# Questions for an Antibody Interface: An Arm DNA-Binding Domain Target

How does an antibody hold a surface that is both greasy and strongly basic? This site mixes lysines and arginines with leucine, isoleucine, methionine, proline and tyrosine, spread over neighbouring strands and a loop. Acidic side chains can answer the positive charge, while flat or oily ones can cover the rest. The difficulty is doing both at once.

The target is an Arm DNA-binding domain-containing protein from Cytophagales, and the binder is an antibody Fv with one heavy-chain and one light-chain domain. The structures are computed, and so is every outcome, judged from the modelled binding interface; nothing here is measured.

Target sequence: MASIDVLLYTSKVLKNGEHPIMVRLIKDRKPKYISVGMSCSKAMWDDKKNLPAKKHPLATEMIIKIERTKTDARRLLMQLEDEKASFTAEEFTKKLKNQVNV

Starting design: VH: QVQLVQSGAEVKKPGASVKVSCRASGYGFVGLPVSWVRQAPGQGLEWMGWIFADISMIDYSQKLQGRVTMTTDTSTNTVYMELRTLQSDDTAVYYCARGAHDDEDYNYPYGMGVWGQGTTVTVSS VL: DVVMTQSPLSLPVTLGQPASISCRSSQSLLYSDGNNYLNWFQQGPGQSPRRLIYKGSNRSSGVPDRFSGSGSGTDFTLKISRVEAEDVGVYYCMQALQTPFTFGGGTKVEIK

The two are predicted to dock like this:
């Protein structure tokens, strides 16, 4: 069974001092990560909601992109399960990147 | 520049418990597992288990099942390993190790690229 | 459990000469993502382990290019093209494909 969530990836510090916003797929207890293409400071991140704080200047844009990425990931997972295809988290992550970057 | 700093050496009697801490400086643990590995005197390395700090996903070595507990405190970037019912053959240096990454390694979190300094635990009667 | 077998167990070497360490797993470490889940570590005397190689052949940041990893599936090799004094210590391979993660028995490299 696979799960999809979002986190601020604070184990990575970008050159601007911020952290990448990531979609995390967990399948067979193996995590894979996809960048949402945006970053956020820890101070501007709501840990309880796993979303940018309301006061963040780009909060609305970030939330839309986060939810779109999560929804696309769920849709792809459902398509793969309907085909009864065996897949790994890596294969799913790769397909998601292709959808997001198109 | 990530450092994993472990708690100090411990001397214990058989039947006691030990709790070793591992705190990250620089980078935190969110999104990466922390493994615990031990090394008995003059011996090789033995994996004990791993924990993801932010989601409490845990896996223990079958050999240690029931005696080991791993916990986290994400507010202090600290992971704990507790080993109970200690015996003399639990005498070892205990290491924490985190997955390392550069941008190309996001999808290889179990690589143990960053190690703590080790904590010597001595169990003697 | 995946069994990891290293050879040799002891490797006396001459400074400036090449060294080679073998690691064999009881089952393939090549995952469906195309990666070999095999790491190499070095542990100097009295020190913590340090990762040298991940995914079978990728050098970790800060590791000199005299270290290289090769192999796939069940057979892996760590090579040091020119051994230096700082290369002494025990070398371990480790599989990271499935839990429990398991290490080879170690190869002790000494300057003779």
């Amino acid at each position: 069974m696979a799960s999809i969530d979002v986190l601020l990836y604070t184990s990575k510090v970008l050159k601007n001092g911020e952290h990448p916003i990531m979609v995390r797929l967990i399948k067979d207890r193996k995590p894979k990560y996809i960048s949402v293409g945006m970053s956020c400071s820890k101070a501007m991140w709501d840990d309880k909601k796993n979303l940018p704080a309301k006061k963040h200047p780009l909060a609305t844009e970030m939330i839309i992109k986060i939810e779109r990425t999560k929804t696309d990931a769920r849709r792809l997972l459902m398509q793969l399960e309907d085909e009864k295809a065996s897949f790994t988290a890596e294969e799913f992550t790769k397909k998601l990147k292709n959808q997001v970057n198109v | 520049q990530v450092q994993l700093v472990q708690s100090g050496a411990e001397v214990k009697k058989p039947g006691a418990s030990v709790k070793v801490s591992c705190r990250a400086s620089g980078y935190g643990f969110v999104g990466l597992p922390v493994s615990w590995v031990r090394q008995a005197p003059g011996q090789g390395l033995e994996w004990m288990g791993w924990i993801f700090a932010d989601i409490s996903m845990i896996d223990y070595s079958q050999k240690l099942q029931g005696r080991v507990t791993m916990t986290t405190d994400t507010s202090t970037n600290t992971v704990y390993m507790e080993l109970r019912t200690l015996q003399s053959d639990d005498t070892a240096v205990y290491y924490c190790a985190r997955g390392a990454h550069d941008d190309e390694d996001y999808n290889y979190p179990y690589g143990m690229g960053v190690w703590g300094q080790g904590t010597t635990v001595t169990v003697s009667s | 459990d995946v069994v990891m077998t290293q050879s040799p167990l002891s490797l006396p070497v001459t400074l400036g000469q090449p060294a080679s360490i073998s690691c064999r797993s009881s089952q393939s470490l090549l995952y469906s993502d195309g990666n070999n889940y095999l790491n190499w570590f070095q542990q100097g005397p009295g020190q913590s382990p340090r990762r040298l190689i991940y995914k079978g052949s990728n050098r970790s940041s800060g590791v000199p290019d005299r270290f290289s990893g090769s192999g796939s599936g069940t057979d892996f090799t760590l090579k040091i093209s020119r051994v230096e004094a700082e290369d002494v210590g025990v070398y371990y391979c480790m599989q990271a494909l499935q839990t429990p993660f398991t290490f080879g028995g170690g190869t002790k490299v000494e300057i003779k």

Numbers run sequentially along each chain, not by an antibody scheme. At the start, heavy-chain Asp54 forms a salt bridge with target Arg24, heavy-chain Phe52 packs against target Pro31, and heavy-chain Tyr106 lies on target Tyr9, Met22 and Tyr33. Light-chain Asp33 pairs with target Lys32. This design is the first running best.

## Heavy-chain Ile58Ser

Heavy-chain Ile58 sits in CDR-H2, where its backbone hydrogen-bonds to target Arg29. What follows when this oily side chain becomes a small polar one?

Result: the mutant is predicted to destabilize the complex, so the starting design remains the running best. Ser58 keeps the backbone hydrogen bond, but heavy-chain Pro109 no longer packs on target Pro31. That lost contact may contribute, though the contacts don't show how the swap causes it.

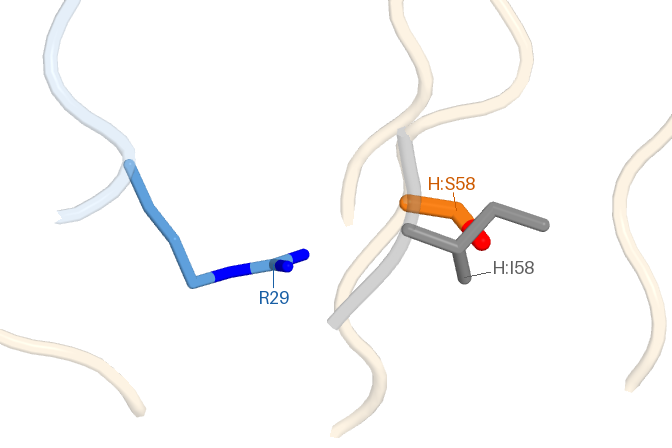
Close-up of heavy-chain Ile58Ser near target Arg29, with the old side chain gray, the new one orange and the target blue. In every panel, a dashed line is a polar contact in that particular model; some don't hold up in repeat predictions, and the text doesn't count them.

## Heavy-chain Gly28Ser / light-chain Tyr31Asp

Heavy-chain Gly28, in CDR-H1, just grazes target Thr10 and Ser11. Light-chain Tyr31, in CDR-L1, packs on target Lys30. Two swaps arrive together, one adding a hydroxyl and the other trading an aromatic ring for a negative charge. Where does the pair land?

Result: this is a better predicted binder, and both swaps enter the running best. Ser28 now hydrogen-bonds to Thr10 and to the backbone of Ser11. Light-chain Asp31 lies close to target Glu90, a like charge, while neighbouring light-chain Ser32 gains contacts with Thr88 and Glu91. The new polar contacts probably help, but the two swaps are not separated.

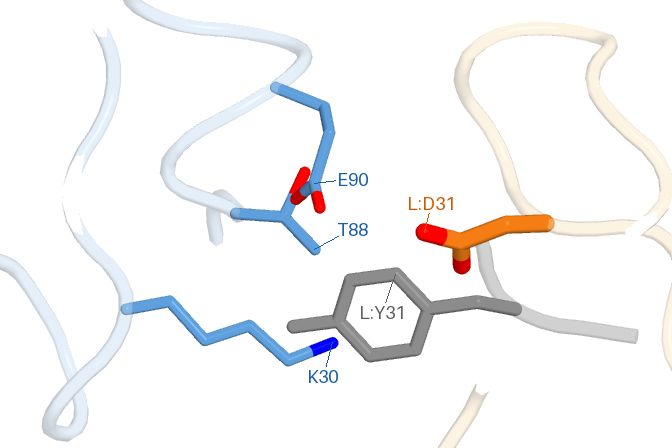
Close-up of light-chain Tyr31Asp with target Lys30, Thr88 and Glu90.

## Heavy-chain Asp59Phe / His101Tyr

Heavy-chain Asp59, in CDR-H2, makes only marginal contact with target Arg29. Heavy-chain His101, in CDR-H3, hydrogen-bonds to target Tyr9 and packs on Tyr9, Ser11 and Lys12. Both become aromatic. Is more ring surface useful here?

Result: the mutant is a far poorer predicted binder, and the running best stands. Phe59 does pack on Arg29, but Tyr101 keeps only Ser11 and Lys12, giving up Tyr9 altogether. Losing that partner may matter more than the added ring surface, though the data cannot assign blame to either swap.

## Light-chain Ser32Thr

Light-chain Ser32, in CDR-L1, hydrogen-bonds to target Thr88 and packs on target Glu91. Threonine keeps the hydroxyl and adds a methyl group. Does the extra carbon register?

Result: the predicted binding is essentially unchanged, and serine is retained. Thr32 makes the same contacts with Thr88 and Glu91, as might be expected from so similar a side chain.

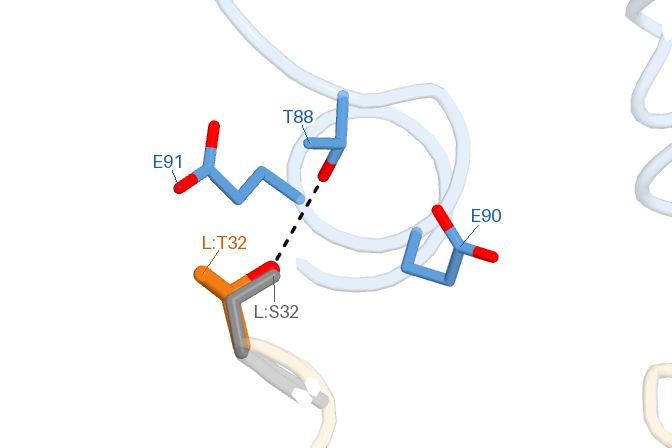
Close-up of light-chain Ser32Thr with target Thr88, Glu90 and Glu91.

## Heavy-chain Gly31Asp

Heavy-chain Gly31, in CDR-H1, offers no side chain; its backbone hydrogen-bonds to target Tyr33. What happens when a charged side chain is put there?

Result: the complex is predicted to be strongly destabilized, and glycine stays. The model does not settle on a dependable arrangement for this mutant, so its new contacts cannot be read. An inference from size and charge is that the spot has little room for an acidic side chain.

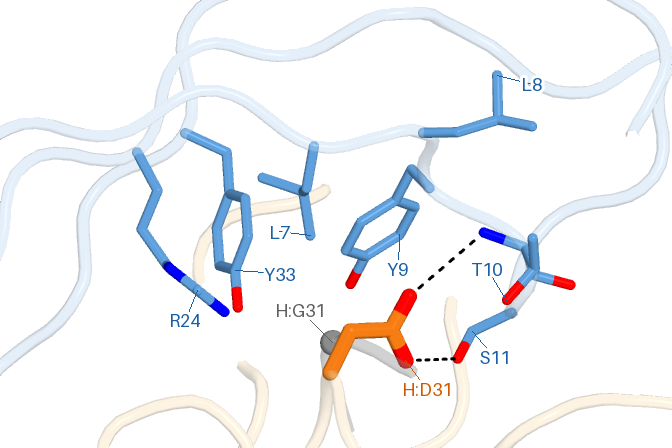
Close-up of heavy-chain Gly31Asp with target Leu7, Leu8, Tyr9, Thr10, Ser11, Arg24 and Tyr33.

## Heavy-chain Pro109Tyr

Heavy-chain Pro109, in CDR-H3, has no lasting contact with the target in the running best. Tyrosine brings a ring and a hydroxyl. How does the complex respond?

Result: the swap is predicted to stabilize the complex, and Tyr109 joins the running best. It packs on target Pro31 and Tyr33 and hydrogen-bonds to the backbone of Pro31. Heavy-chain Asp59 also gains a salt bridge with Arg29. Elsewhere some contacts disappear, including heavy-chain Ile55 on Arg24, but the aromatic and polar contacts of Tyr109 likely outweigh them.

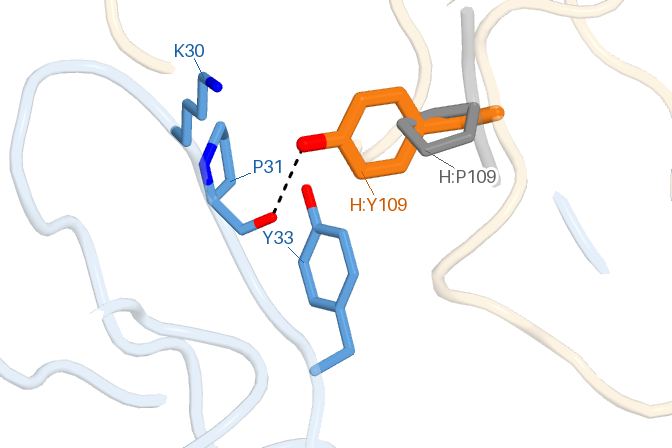
Close-up of heavy-chain Pro109Tyr with target Lys30, Pro31 and Tyr33.

## Heavy-chain Leu32Arg / Phe52Val / Tyr109Phe

Heavy-chain Leu32 (CDR-H1) packs on target Ser11, Phe52 (CDR-H2) on Pro31, and Tyr109 (CDR-H3) on Pro31 and Tyr33 with its hydrogen bond to the Pro31 backbone. The mutant adds a positive charge, trims a ring and removes a hydroxyl. What is the net effect?

Result: this is a much poorer predicted binder, and none of the swaps is kept. Arg32 gains hydrogen bonds to Ser11 and packs on Tyr9, while Val52 and Phe109 keep their packing partners. Yet the hydrogen bond from position 109 is gone, as are the contacts of heavy-chain His101 with Tyr9. An added positive charge on a basic surface is one plausible cost, but three swaps moved together.

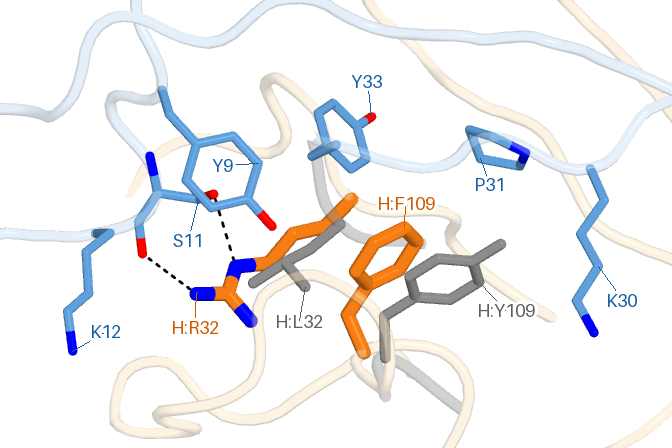
Close-up of heavy-chain Tyr109Phe and Leu32Arg with target Tyr9, Ser11, Lys12, Lys30, Pro31 and Tyr33.

## Heavy-chain Phe52Tyr / Arg98Tyr / Tyr106Ser

Heavy-chain Phe52 packs on target Pro31, and Arg98, in CDR-H3, scarcely reaches Ser11. Tyr106, also in CDR-H3, covers Tyr9, Lys12 and Met22. Two positions become tyrosine while a third loses one. Does the exchange balance?

Result: it does not, for the mutant is predicted to destabilize the complex by a wide margin. The running best is untouched. Tyr52 adds a hydrogen bond to the Arg29 backbone and Tyr98 one to Ser11, but Ser106 has no steady partner, and His101 loses Tyr9 and Lys12. The missing aromatic surface at 106 is a likely contributor, not an isolated cause.

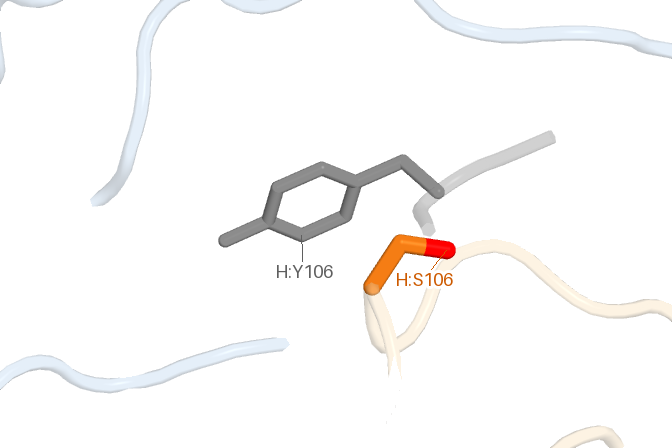
Close-up of heavy-chain Tyr106Ser, the old binder laid onto the new pose, with no target residue close enough to be drawn.

## Heavy-chain Phe52Met / Tyr109Trp

Heavy-chain Phe52 and Tyr109 both lie against target Pro31, with Tyr109 also reaching Tyr33. One swap replaces a ring with a flexible oily chain; the other installs a larger ring. Which way does the prediction go?

Result: the pair is a poorer predicted binder, so Phe52 and Tyr109 stay. Met52 still packs on Pro31. Trp109 keeps both the packing there and the hydrogen bond to its backbone, but no longer packs on Tyr33. That loss may contribute, though the two swaps cannot be told apart.

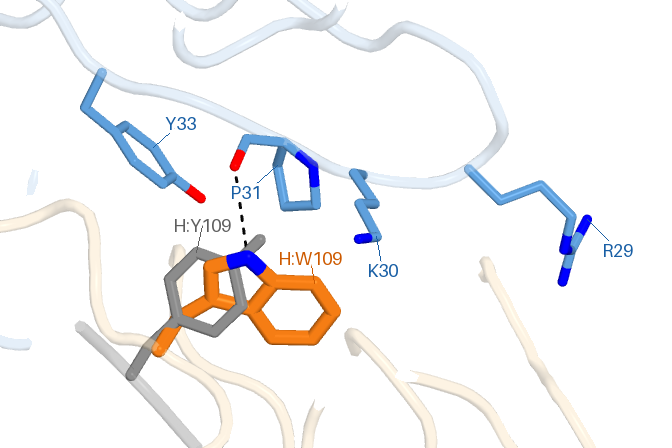
Close-up of heavy-chain Tyr109Trp with target Arg29, Lys30, Pro31 and Tyr33.

## Heavy-chain Tyr109Arg

Now heavy-chain Tyr109 changes alone, from an aromatic side chain on target Pro31 and Tyr33 to a long, positively charged one. Can the room predict the outcome?

Result: the swap is predicted to destabilize the complex strongly, and the running best keeps tyrosine. Arg109 finds a salt bridge with target Glu90 but drops every contact Tyr109 had with Pro31 and Tyr33. The new charge pair probably does not repay that loss on a largely basic surface.

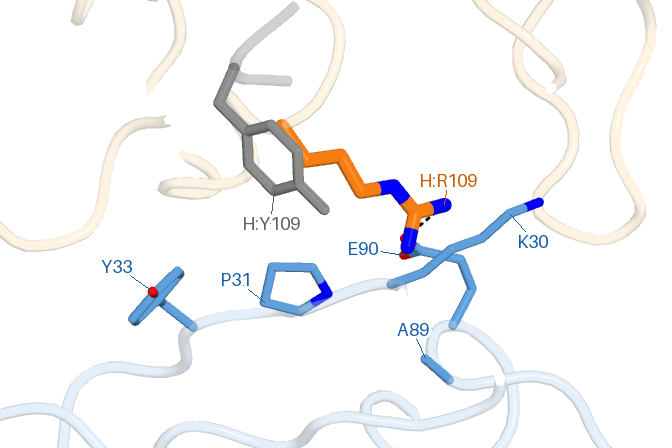
Close-up of heavy-chain Tyr109Arg with target Lys30, Pro31, Tyr33, Ala89 and Glu90.

## Heavy-chain Ser28Gly / Tyr109Asp / light-chain Ser32Trp

Heavy-chain Ser28 hydrogen-bonds to target Thr10, and heavy-chain Tyr109 holds Pro31 and Tyr33. Light-chain Ser32 now only skims Lys94. The mutant removes a hydroxyl, swaps a ring for an acid, and puts a large ring on the light chain. What does the sum look like?

Result: this is a poorer predicted binder, and the running best carries on. The binder shifts on the target: Trp32 packs on Leu25, Lys27, Lys32 and Leu80, and light-chain Asp31 pairs with Lys30. Meanwhile Asp109 has no steady contact and heavy-chain Tyr106 loses Tyr9 and Met22. The new light-chain contacts apparently fail to compensate, but no single swap can be blamed.

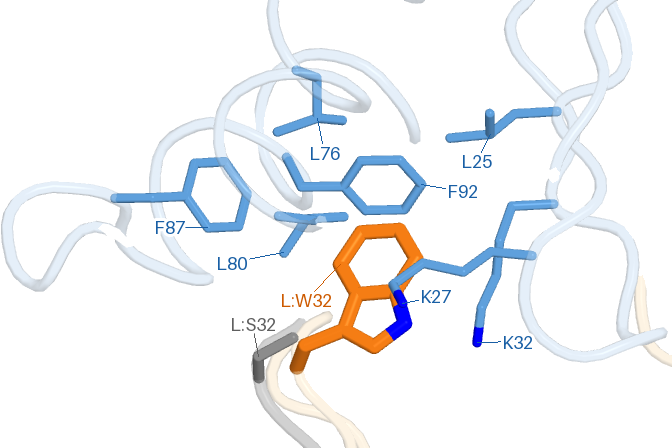
Close-up of light-chain Ser32Trp, the old binder laid onto the new pose, with target Leu25, Lys27, Lys32, Leu76, Leu80, Phe87 and Phe92.

## Heavy-chain Ile58Ser, with Tyr109 in place

The CDR-H2 swap returns in a changed setting, since heavy-chain position 109 is now tyrosine. Ile58 still uses its backbone to hydrogen-bond to target Arg29. Does the setting alter the answer?

Result: the predicted binding stays about level, and isoleucine is kept for now. Ser58 preserves the backbone hydrogen bond. Heavy-chain Asn107 gains packing on Tyr33 while Asp59 loses its salt bridge with Arg29. The same swap was costly in the starting design, so its effect seems to depend on its surroundings; the contacts don't prove why.

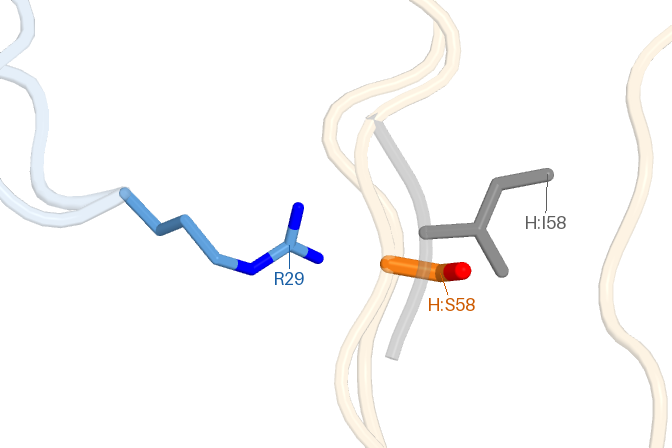
Close-up of heavy-chain Ile58Ser, with Tyr109 in place, near target Arg29.

## Heavy-chain Tyr27Gly / Met57Leu / Ile58Ser

Heavy-chain Tyr27, in CDR-H1, packs on target Val13. Met57, in CDR-H2, packs on Arg29 and Pro31, beside Ile58 and its backbone hydrogen bond. The mutant deletes a ring, changes one oily side chain for another, and repeats the serine swap. What should we expect?

Result: the trio is a better predicted binder, and all three swaps enter the running best. Gly27 has no steady contact, Leu57 keeps Arg29 but not Pro31, and Ser58 holds its hydrogen bond. Ser28 regains its hydrogen bond to the Ser11 backbone. Because Ile58Ser alone was neutral in this same background, the gain likely involves Tyr27Gly, Met57Leu or the combination. The contacts do not say which.

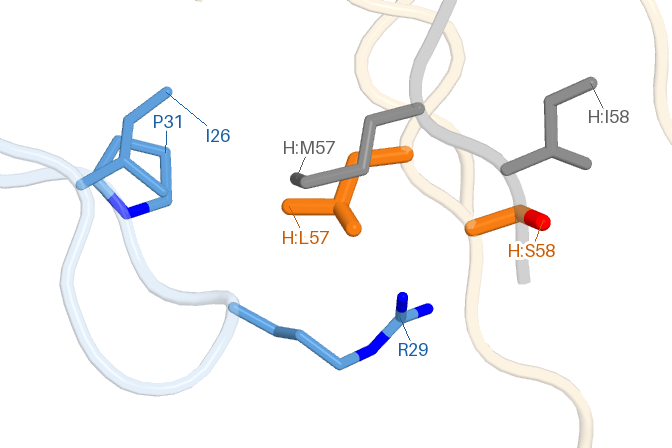
Close-up of heavy-chain Met57Leu and Ile58Ser with target Ile26, Arg29 and Pro31.

## Heavy-chain Val30Thr / Tyr109Pro

Heavy-chain Val30, in CDR-H1, hydrogen-bonds through its backbone to target Ser11. Tyr109 holds Pro31 and Tyr33. One swap adds a hydroxyl; the other restores the original proline. How do they fare together?

Result: the mutant is predicted to destabilize the complex severely, and neither swap is retained. Thr30 keeps the backbone bond and adds a hydrogen bond to Thr10, but Pro109 has no steady contact. Loss of the tyrosine's contacts is the likelier cost, although Val30Thr is untested alone.

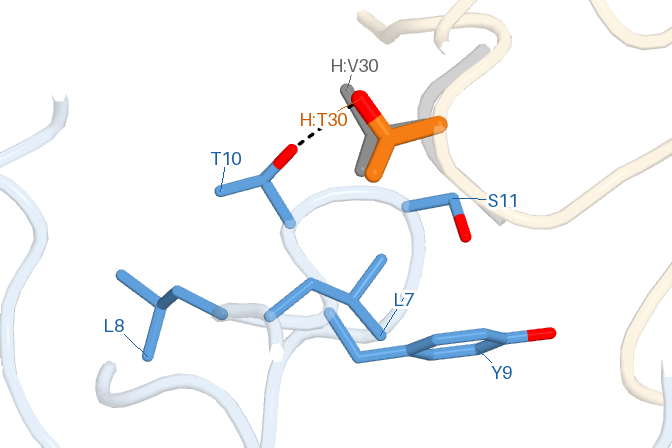
Close-up of heavy-chain Val30Thr with target Leu7, Leu8, Tyr9, Thr10 and Ser11.

## Heavy-chain Asp54Ser / Tyr109Ser

Heavy-chain Asp54, in CDR-H2, forms the salt bridge with target Arg24, and Tyr109 covers Pro31 and Tyr33. Both become serine: small, polar and uncharged. What remains of the grip?

Result: this is a far poorer predicted binder, and the running best is unchanged. Ser54 still hydrogen-bonds to Arg24, but without the charge pairing, and Ser109 touches nothing steadily. Either loss could weaken the modelled complex, and this mutant alone cannot divide the cost.

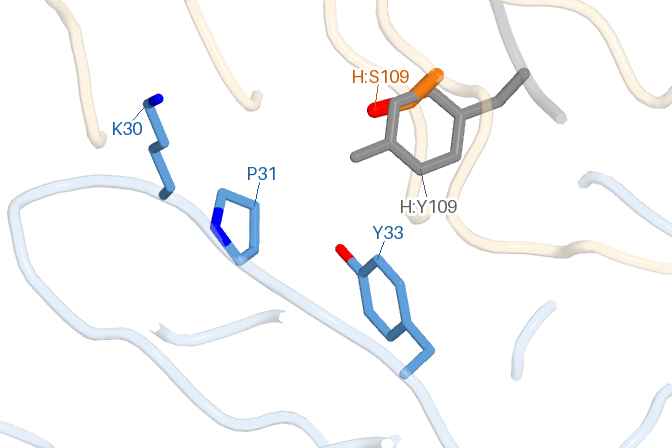
Close-up of heavy-chain Tyr109Ser, made alongside Asp54Ser, with target Lys30, Pro31 and Tyr33.

## Heavy-chain Ala100Ser / Glu104Asp

Neither heavy-chain Ala100 nor Glu104, both in CDR-H3, has a steady target contact. One gains a hydroxyl; the other keeps its charge on a shorter side chain. Does anything change?

Result: the mutant is predicted to bind about as well as the running best, which is kept. Ser100 remains without a partner. Asp104 forms a salt bridge with target Lys12, yet no overall gain appears, and the contacts do not explain why.

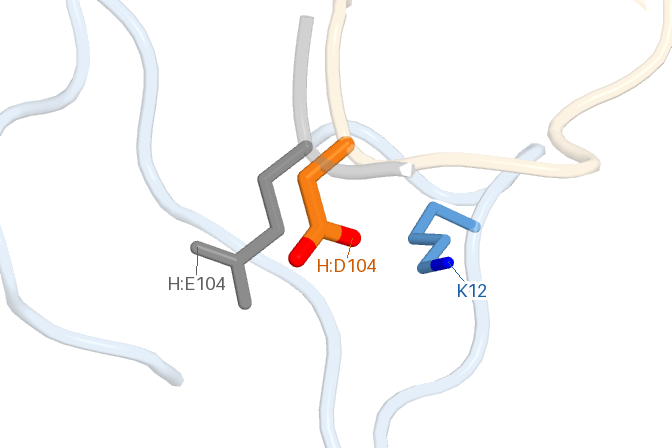
Close-up of heavy-chain Glu104Asp with target Lys12.

## Heavy-chain Tyr109Ser

Here heavy-chain Tyr109 alone becomes serine, with Asp54 left intact. The tyrosine's contacts are those with Pro31 and Tyr33. What does the single swap tell us?

Result: the swap yields a poorer predicted binder, and tyrosine stays. Ser109 has no steady contact, and heavy-chain Asn107 stops packing on Tyr33. Loss of the aromatic surface is the likely reason. The drop is smaller than when Asp54Ser came along too, which suggests that Asp54 also contributes.

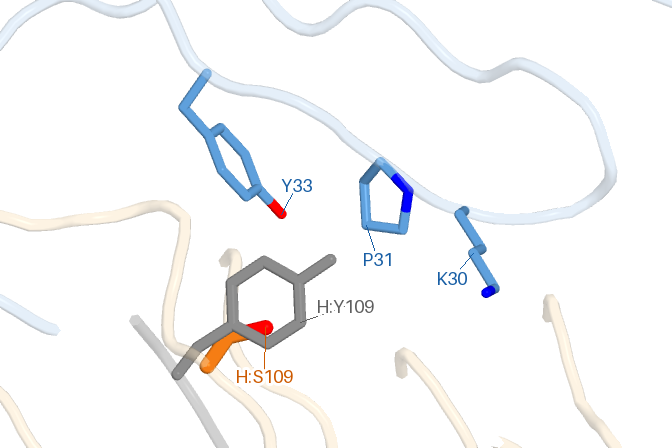
Close-up of heavy-chain Tyr109Ser, made alone, with target Lys30, Pro31 and Tyr33.

## Heavy-chain Phe52Ile / Asp54Gly / Ser58Gln

All three positions lie in CDR-H2. Phe52 packs on target Pro31, Asp54 pairs with Arg24, and Ser58 hydrogen-bonds to Arg29 through its backbone. The mutant removes a ring and a charge and lengthens a polar side chain. How does the loop fare?

Result: the mutant is predicted to destabilize the complex heavily, so the running best stands. Ile52 still reaches Pro31 and Gln58 keeps its backbone bond, but Gly54 has no steady contact. The lost charge pair with Arg24 is the clearest candidate, though not an isolated one.

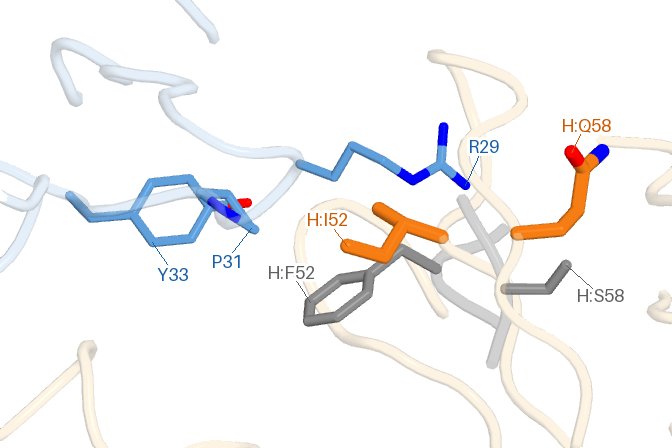
Close-up of heavy-chain Phe52Ile and Ser58Gln with target Arg29, Pro31 and Tyr33.

## The design that remains

The overall best is the mutant that brought in Tyr27Gly / Met57Leu / Ile58Ser, on top of heavy-chain Gly28Ser, heavy-chain Pro109Tyr and light-chain Tyr31Asp. It is a far better predicted binder than the starting design.

Final design: VH: QVQLVQSGAEVKKPGASVKVSCRASGGSFVGLPVSWVRQAPGQGLEWMGWIFADISLSDYSQKLQGRVTMTTDTSTNTVYMELRTLQSDDTAVYYCARGAHDDEDYNYYYGMGVWGQGTTVTVSS VL: DVVMTQSPLSLPVTLGQPASISCRSSQSLLDSDGNNYLNWFQQGPGQSPRRLIYKGSNRSSGVPDRFSGSGSGTDFTLKISRVEAEDVGVYYCMQALQTPFTFGGGTKVEIK

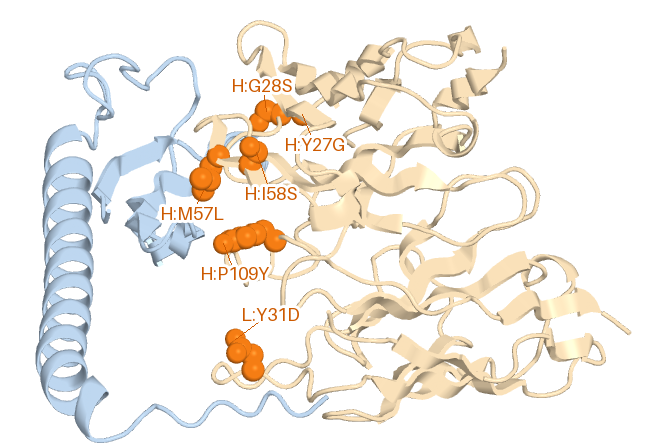
The whole final complex, target pale blue and binder pale orange, with the side chains that differ from the start as orange spheres.

## What this target wants from a binder

The predictions favor a heavy-chain interface built on a few distinct jobs. The clearest is position 109, which wants tyrosine against target Pro31 and Tyr33. Proline, arginine and serine each do worse in single-swap comparisons; phenylalanine, tryptophan and aspartate appear only in losing combinations.

Position 54 favors aspartate, whose negative charge suits Arg24. Position 31 favors glycine, and aspartate there is strongly disfavored. Position 58 holds Arg29 through its backbone, so its side chain is more negotiable, though context matters.

Other preferences are less certain. Phe52 on Pro31, His101 on Tyr9, and Tyr106 on Tyr9, Lys12 and Met22 all look worth keeping, but their replacements were tested only in company. Ser28, with its hydrogen bonds to the Thr10 and Ser11 region, also belongs to a favorable pair that was never split.

What should be avoided? Chiefly, giving up the aromatic contact at 109 or the acid at 54, and assuming that any new contact pays. Arg109 gains a salt bridge with Glu90 and still fares far worse, while the mutant with Asp104 gains one with Lys12 and merely breaks even. On this surface, the predictions favor keeping well-matched contacts over collecting extra ones.